Substitutions in an antibody Fv against a Frigoribacterium OB domain-containing protein

A tryptophan on a strand, with an arginine and an aspartate nearby in sequence, is the most distinctive residue of the site examined here. The target was an OB domain-containing protein from Frigoribacterium, possibly just one domain of it. Every structure and binding outcome below was predicted by computation rather than measured.

Target: MKNTITTITGTVTTVPTLTTARLVEFVVVDDRGAEFAVRAWSDVVTDAVRVGSTVTVSGTEGWVIPGRSWRREPSRTIVQAYSVDAEALLLAA

Starting Fv: VH: EVQLVESGGGLVQPGGSLRLSCAASGFTISNHWMDWVRQAPGKGLEWVADVLPKTGTTIYNQRFKGRFTLSVDRSKNTLYLQMNSLRAEDTAVYYCARISRPVFEMAYWGQGTLVTVSS VL: DIQMTQSPSSLSASVGDRVTITCKASQDVYGGLAWYQQKPGKAPKLLIYSGYNLATGVPSRFSGSGSGTDFTLTISSLQPEDFATYYCQQSESDPWTFGQGTKVEIK

Here is the predicted structure of the unmutated complex.
Amino acid sequence: MKNTITTITGTVTTVPTLTTARLVEFVVVDDRGAEFAVRAWSDVVTDAVRVGSTVTVSGTEGWVIPGRSWRREPSRTIVQAYSVDAEALLLAA
Amino acid sequence: EVQLVESGGGLVQPGGSLRLSCAASGFTISNHWMDWVRQAPGKGLEWVADVLPKTGTTIYNQRFKGRFTLSVDRSKNTLYLQMNSLRAEDTAVYYCARISRPVFEMAYWGQGTLVTVSS
Amino acid sequence: DIQMTQSPSSLSASVGDRVTITCKASQDVYGGLAWYQQKPGKAPKLLIYSGYNLATGVPSRFSGSGSGTDFTLTISSLQPEDFATYYCQQSESDPWTFGQGTKVEIK
Repeated sequence: MKNTITTITGTVTTVPTLTTARLVEFVVVDDRGAEFAVRAWSDVVTDAVRVGSTVTVSGTEGWVIPGRSWRREPSRTIVQAYSVDAEALLLAA
Repeated sequence: EVQLVESGGGLVQPGGSLRLSCAASGFTISNHWMDWVRQAPGKGLEWVADVLPKTGTTIYNQRFKGRFTLSVDRSKNTLYLQMNSLRAEDTAVYYCARISRPVFEMAYWGQGTLVTVSS
Repeated sequence: DIQMTQSPSSLSASVGDRVTITCKASQDVYGGLAWYQQKPGKAPKLLIYSGYNLATGVPSRFSGSGSGTDFTLTISSLQPEDFATYYCQQSESDPWTFGQGTKVEIK
């Protein structure tokens, strides 16, 4: 298996939630409807990152959380993010 | 070159105190989560605490409940672990480690410093 | 706390053998799992992060796999330098916790 550095752009669809003092979790849905479970360290997630924000996320892509069709839950790719940029990174990219 | 050098270990009696140091070189610790991990002789690894010096955010393993305190001297690029009310079960090699991006795990480790707590 | 249980606690193997070490978490860690190698008198060395990603400089004979609560470290062809103790570690929830270790010894 090889490490995959991934940059994704999409809309934040769940409230960013601290699971620890260091880890914030939220879902980003890209233009194709793919869902990414973003796990970002709290120091890179600003108050601009909230439901409805357009963000660009850079991180390592890896684990897939399988969807549960009996709960109507889509599969989600985990991204371990080292960078989360709202609006400003879209203009710079 | 990234280097972490622990010091300050030694013999101490139960109930005593000891301050460990982790001197960092090749990078500025302010921007990195810095960790302490310990290993009792012949035993496995146990996470103690970490800190992001830039913000002062500190997370402790509650097992050490109030006995251990992290601090940072950013001007000396040095991380400290203050250990109080030491017990025999605190006898271990104490490692300093750095988390690196894009890796979210402890990618850089010091050589460790031995703390022995005995009567 | 999330408890990490490794199997086996120790094993004996010959150079060239395929070695498999398992790690079971007491609850889902969603790929927040690392593997470390430790030789006597040395600090641990990161091998695998985020479940299956090789750390820089780690030989391709090492691989990580698994899902949810059950994870595996595989060495496809054991080399003399691979005789060491291996630890898994979860980074999903504080406190971070390690497995008890698996000692790989020469047969």

Binder residues carry H: or L: for the heavy or light chain and are numbered sequentially along each; target residues have no prefix. Each step modified the parent sequence, the best design up to that point.

1. H:R101G removed an arginine side chain from CDR-H3. Its contacts were unknown, because the starting Fv had no reliable placement on the target. With this substitution, the target was predicted to find the Fv a looser partner. The variant also lacked a clear placement, so contacts offered no explanation.

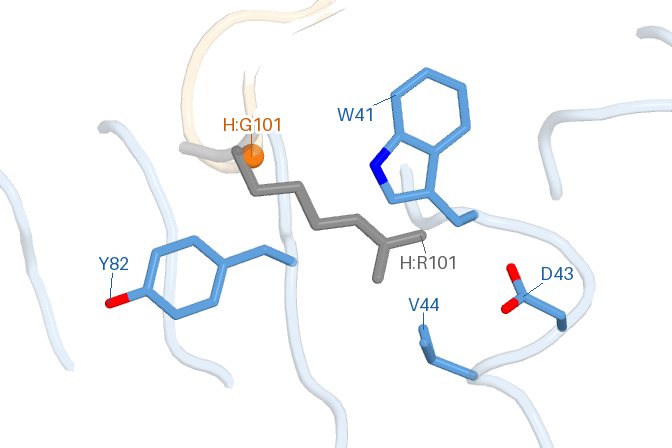
H:R101G near Trp41 and Asp43, with the old side chain gray, the new one orange and target residues blue. Each close-up shows one of several predicted models, with close polar atoms joined by dashes; the discussion ignores those that don't recur across predictions.

2. L:Y52F took the hydroxyl off a CDR-L2 tyrosine, whose contacts were likewise uncertain. The modelled association improved, and this became the parent sequence. L:Phe52 lay against Gly62 and Trp63, perhaps settling there more easily without a hydroxyl to desolvate.

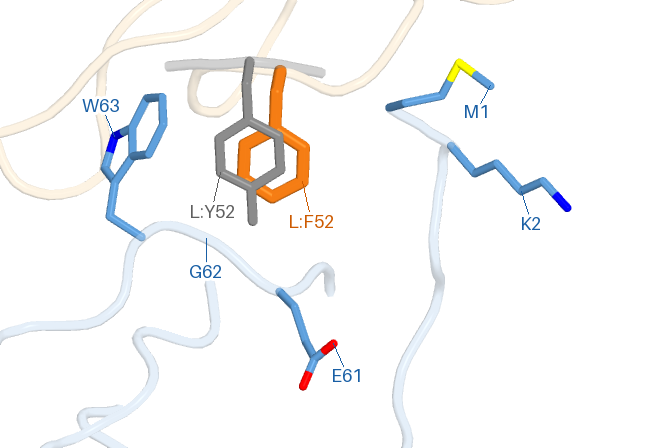
L:Y52F with Gly62 and Trp63.

3. L:G51P replaced a CDR-L2 glycine that grazed Trp63. The substitution made the Fv a poorer predicted binder than the parent sequence. No dependable binding mode remained; proline may have distorted the backbone beside L:Phe52.

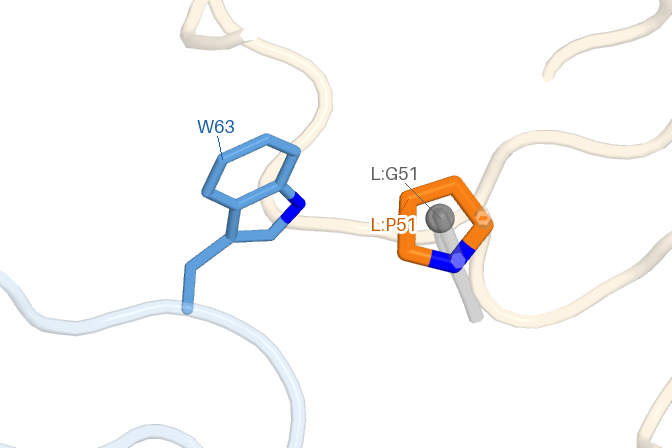
L:G51P with Trp63.

4. H:K54Y changed a CDR-H2 lysine that lay against Asp43 in a salt bridge. Computed binding suffered. The placement became uncertain, possibly because a bulky neutral ring suited the acidic neighbor less well.

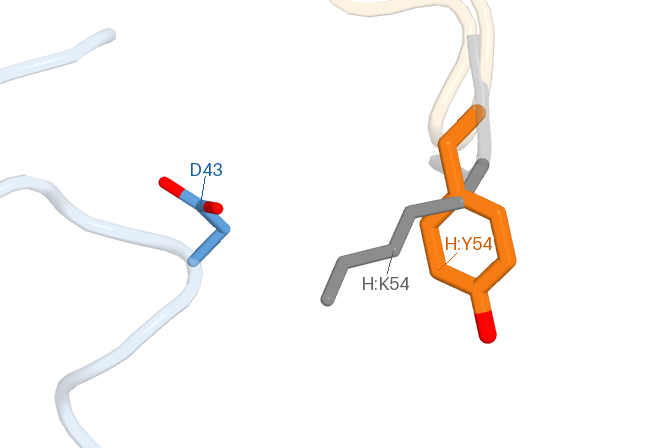
H:K54Y with Asp43.

5. H:P102I exchanged a CDR-H3 proline resting on Tyr82. Predicted binding went up sharply, and the substitution was kept. Isoleucine still met Tyr82, while H:Arg101 gained a backbone hydrogen bond to Trp41, H:Phe104 reached Ala81 and H:Trp33 reached Ala21; L:Asn53 left Asn3. Removing proline's constraint probably let the whole loop seat better.

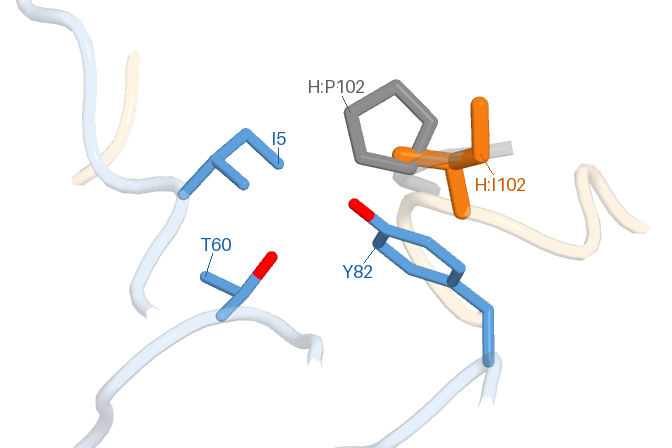
H:P102I with Ile5, Thr60 and Tyr82.

6. H:D50Y, H:L52I, H:I59L and L:L33N came together. H:Asp50 had paired with Arg22, H:Ile59 had covered Ala21 and Arg22, and the two leucines had brushed Asp43 and Trp63 respectively. The modelled variant underperformed the parent sequence. H:Tyr50 lay against Arg22, which now paired with H:Asp35, but the other new residues made no stable contact. H:Trp33 left Ala21 and H:Lys54 left Asp43, so the loosening of this edge may have outweighed new CDR-H3 contacts.

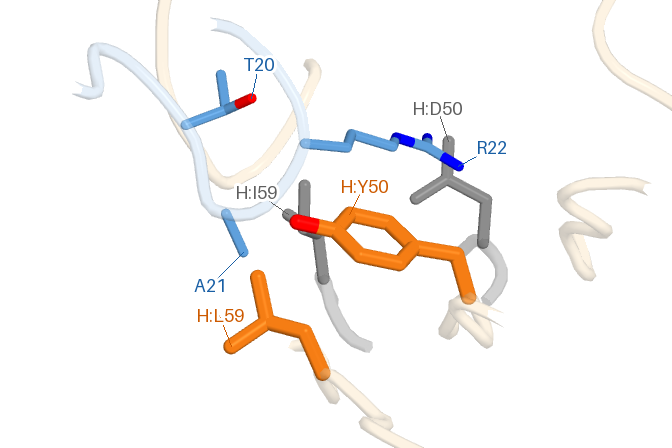
H:D50Y and H:I59L with Thr20, Ala21 and Arg22.

7. H:D50A, L:V29F, L:F52N and L:A55V altered, respectively, Arg22's salt-bridge partner, a faint Trp63 contact, the ring on Gly62 and Trp63, and a residue with no stable contact. The target was predicted to find this an essentially unchanged partner, and the parent sequence stayed. H:Ala50 and L:Asn52 only skimmed Arg22 and Trp63 respectively, and the other two made no lasting contact. Arg22 also lost its pairing with L:Asp94, but H:Asp35 stepped in, which may have compensated.

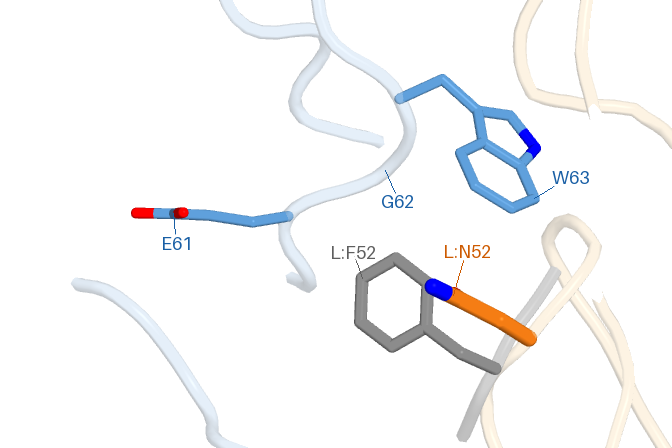
L:F52N with Glu61, Gly62 and Trp63.

8. L:Y30K replaced a CDR-L1 tyrosine lying on Ile65, Pro66 and Ile78. The modelled association held, and the tyrosine was retained. The lysine's backbone hydrogen-bonded to Arg39, while L:Glu92 came near the like-charged Glu25. Gains and losses may have cancelled.

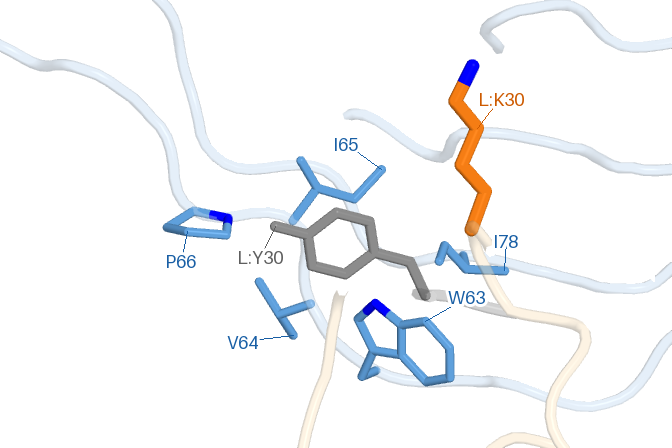
L:Y30K with Ile65, Pro66 and Ile78.

9. H:T57V, H:I59E, H:R101G and L:E92D were combined. H:Thr57 had grazed Ala21, H:Ile59 had covered Ala21 and Arg22, and L:Glu92 had paired with Arg39. H:Arg101 had lain on Trp41, hydrogen-bonded to it through the backbone, and paired with Asp43. The set made a far poorer predicted binder, with no reliable placement. Losing the arginine was a plausible contributor, given step 1, but blame could not be apportioned.

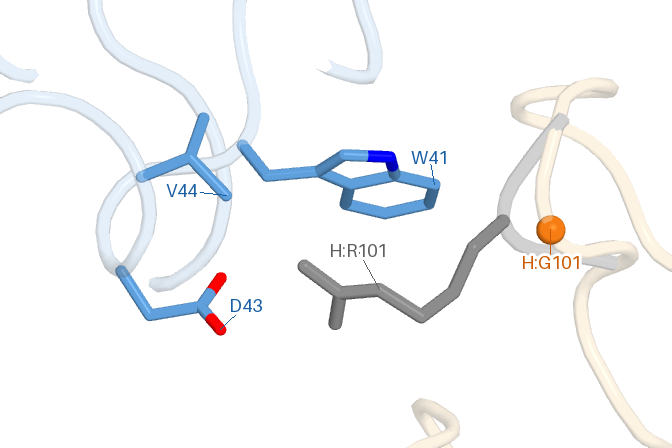
H:R101G with Trp41, Asp43 and Val44.

10. L:G32S enlarged a CDR-L1 glycine in slight contact with Gln80. Computed binding was essentially unaffected, and the parent sequence stood. Serine brushed Arg39 instead, and L:Tyr30 left Ile78, suggesting that these contacts contributed little.

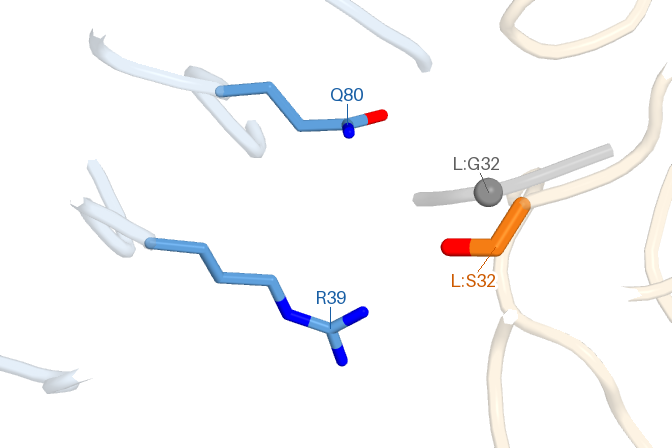
L:G32S with Arg39 and Gln80.

11. H:I102Y put an aromatic ring in place of the isoleucine on Tyr82. Predicted binding stayed put, so isoleucine remained. Tyrosine lay against Tyr82 too, supporting the idea that step 5 owed more to removing proline than to a particular side-chain shape.

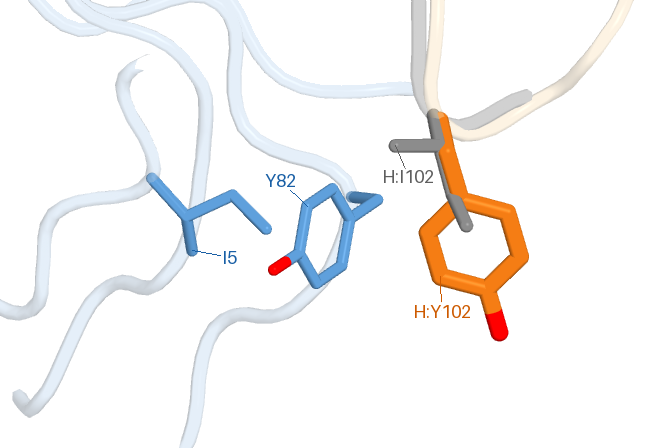
H:I102Y with Ile5 and Tyr82.

12. L:Y30R again replaced the tyrosine on Ile65, Pro66 and Ile78. The modelled variant matched the parent sequence and was not adopted. Arginine paired with Glu25 and hydrogen-bonded through its backbone to Arg39, but also pressed against that residue's positive charge. Attraction, repulsion and lost packing may have balanced.

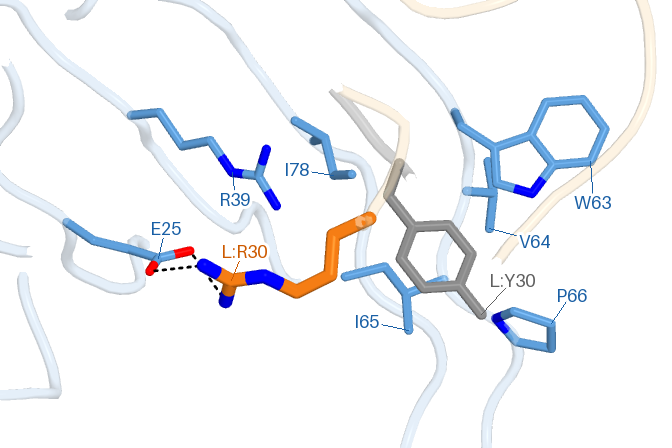
L:Y30R with Glu25, Arg39, Ile65, Pro66 and Ile78.

13. H:K54W, H:I59H, L:G51N and L:F52Y changed, in order, a partner of Asp43, the cover on Ala21 and Arg22, a glycine grazing Trp63, and the ring on Gly62 and Trp63. The target was predicted to find this a looser partner. H:Trp54 only brushed Asp43, H:His59 kept just Ala21, L:Asn51 still grazed Trp63, and L:Tyr52 met Lys2 and Trp63. Arg22 traded L:Asp94 for H:Asp35. The result agreed with steps 2 and 4, although no single cause was isolated.

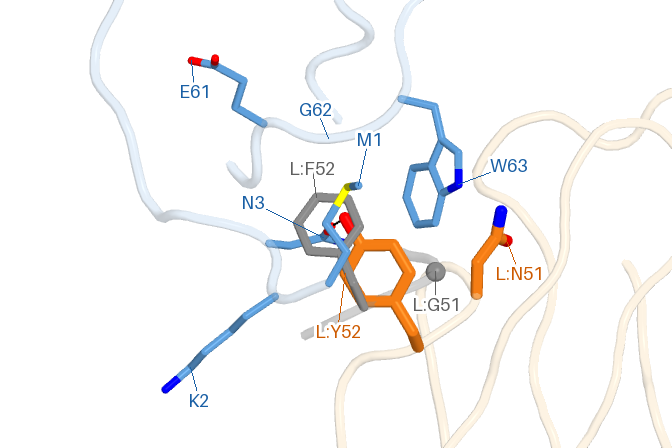
L:F52Y and L:G51N with Lys2, Gly62 and Trp63.

14. H:H32G, H:L52F, H:I99V and H:E105Q were introduced together. H:Leu52 had grazed Asp43 and H:Ile99 had rested on Trp41; the other two had no stable contacts. The modelled association improved, and all four entered the parent sequence. H:Phe52 lay against Asp43 as H:Lys54 lost its salt bridge there, H:Val99 kept Trp41, and L:Asn53 regained Asn3. H:Gly32 and H:Gln105 remained without stable contacts. Fuller packing at Asp43 may have helped, but the credit belonged to the set.

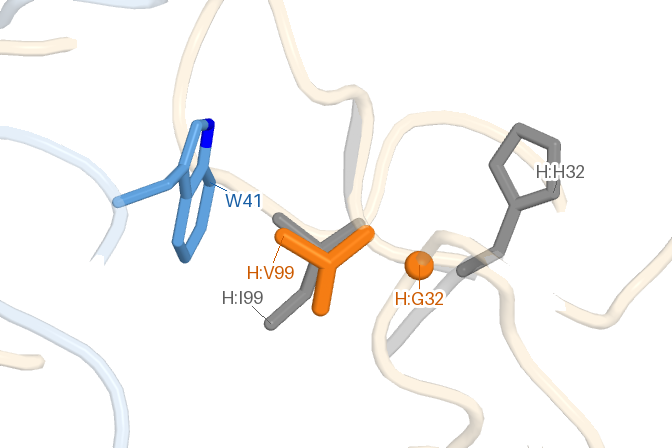
H:I99V and H:H32G with Trp41.

15. H:I59W, H:F104V, L:L54T and L:W96I came next. H:Ile59 had covered Ala21 and Arg22, and H:Phe104 had nestled among Leu23, Trp41, Gln80 and Ala81. L:Leu54 had a backbone hydrogen bond to Asn3, and L:Trp96 had lain on Arg22. The substitutions made a much poorer predicted binder, without a dependable placement. Shrinking two interface aromatics at once probably left gaps, though the other changes could have contributed.

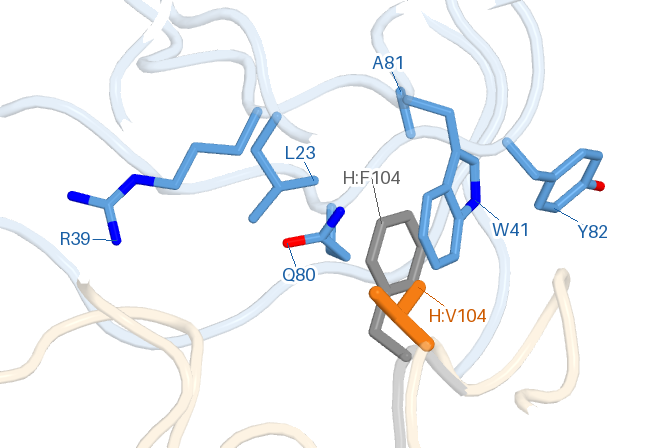
H:F104V with Leu23, Trp41, Gln80 and Ala81.

16. H:F104I changed only the phenylalanine among Leu23, Trp41, Gln80 and Ala81. Computed binding suffered severely. Isoleucine kept Trp41 and Gln80 but lost Leu23 and Ala81, and a new contact between L:Leu33 and Trp63 did not compensate. Hydrophobicity alone seemed insufficient: the pocket apparently needed the reach of a flat ring.

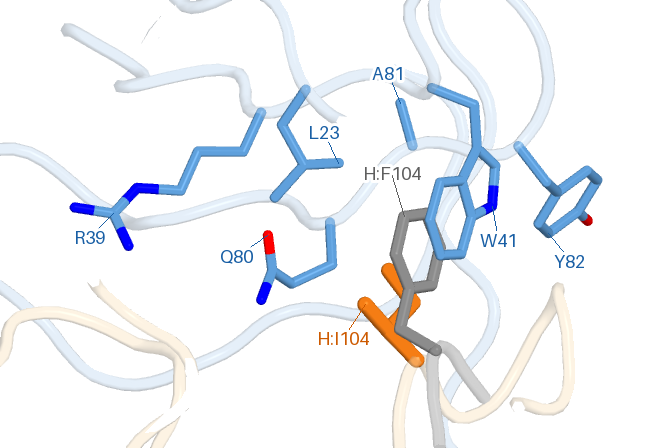
H:F104I with Leu23, Trp41, Gln80 and Ala81.

17. L:A55H enlarged a CDR-L2 alanine that had no stable target contact. Predicted binding stayed about level, and alanine was kept. Histidine made no lasting contact either, presumably because the position lay outside the interface.

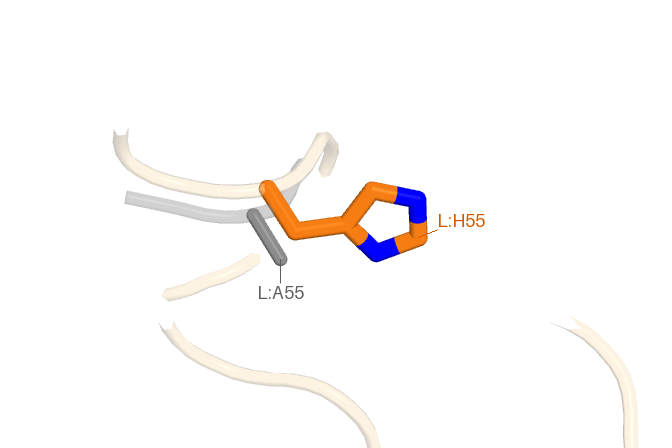
L:A55H, with no target residue close enough to be drawn.

18. H:R101K, H:I102P, L:E92A and L:W96L replaced, respectively, the partners of Trp41 and Asp43, of Tyr82, of Arg39 and of Arg22. The modelled variant fell far short of the parent sequence. No reliable placement survived. Restoring proline reversed step 5 and probably contributed, so lysine's ability to stand in for arginine remained unresolved.

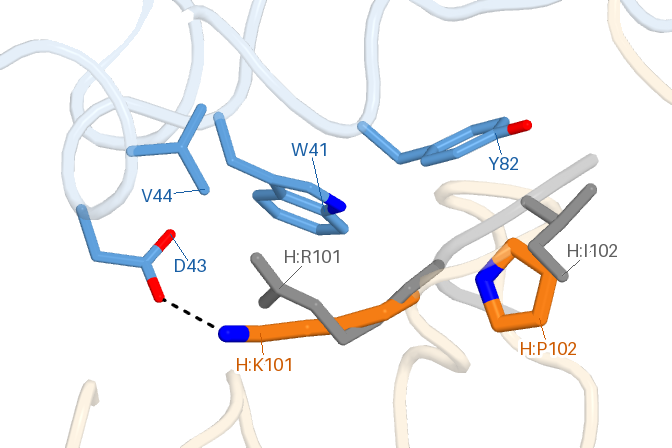
H:R101K and H:I102P with Trp41, Asp43 and Tyr82.

The best design was that of step 14, carrying L:Y52F, H:P102I, H:H32G, H:L52F, H:I99V and H:E105Q. It had a confidently modelled interface and was predicted to bind far better than the starting Fv.

Final Fv: VH: EVQLVESGGGLVQPGGSLRLSCAASGFTISNGWMDWVRQAPGKGLEWVADVFPKTGTTIYNQRFKGRFTLSVDRSKNTLYLQMNSLRAEDTAVYYCARVSRIVFQMAYWGQGTLVTVSS VL: DIQMTQSPSSLSASVGDRVTITCKASQDVYGGLAWYQQKPGKAPKLLIYSGFNLATGVPSRFSGSGSGTDFTLTISSLQPEDFATYYCQQSESDPWTFGQGTKVEIK

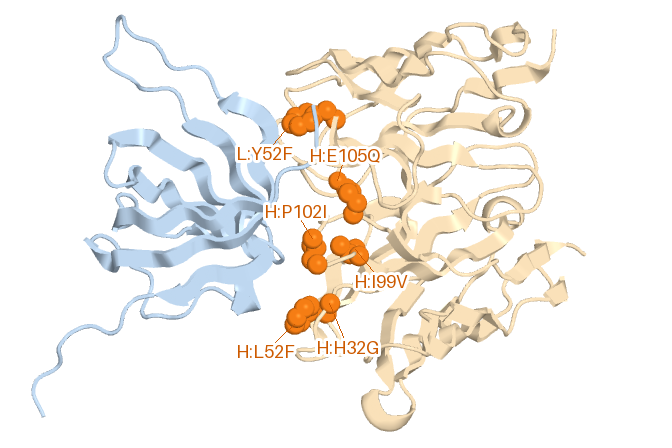
The final complex, with the target pale blue, the binder pale orange and side chains differing from the start as orange spheres.

The predictions favored an interface built around Trp41, enclosed by H:Trp33, H:Val99, H:Arg101 and H:Phe104. The clearest preferences lay in CDR-H3: an aromatic ring at H:104 reaching Leu23 and Ala81, arginine at H:101 spanning Trp41 and Asp43, and isoleucine or tyrosine at H:102 against Tyr82.

Around this core, the favored design gave the target's arginines acidic partners: H:Asp50 and L:Asp94 for Arg22, and L:Glu92 for Arg39. H:Ile59 and L:Trp96 added packing on Arg22, and H:Phe52 on Asp43, although these positions were only varied in combinations. Beside Trp63, phenylalanine was preferred to tyrosine at L:52, while L:30, L:32 and L:55 tolerated the changes tried. The predictions argued against proline at H:102 or L:51, glycine at H:101, a bulky aromatic at H:54 and, especially, a smaller branched side chain at H:104.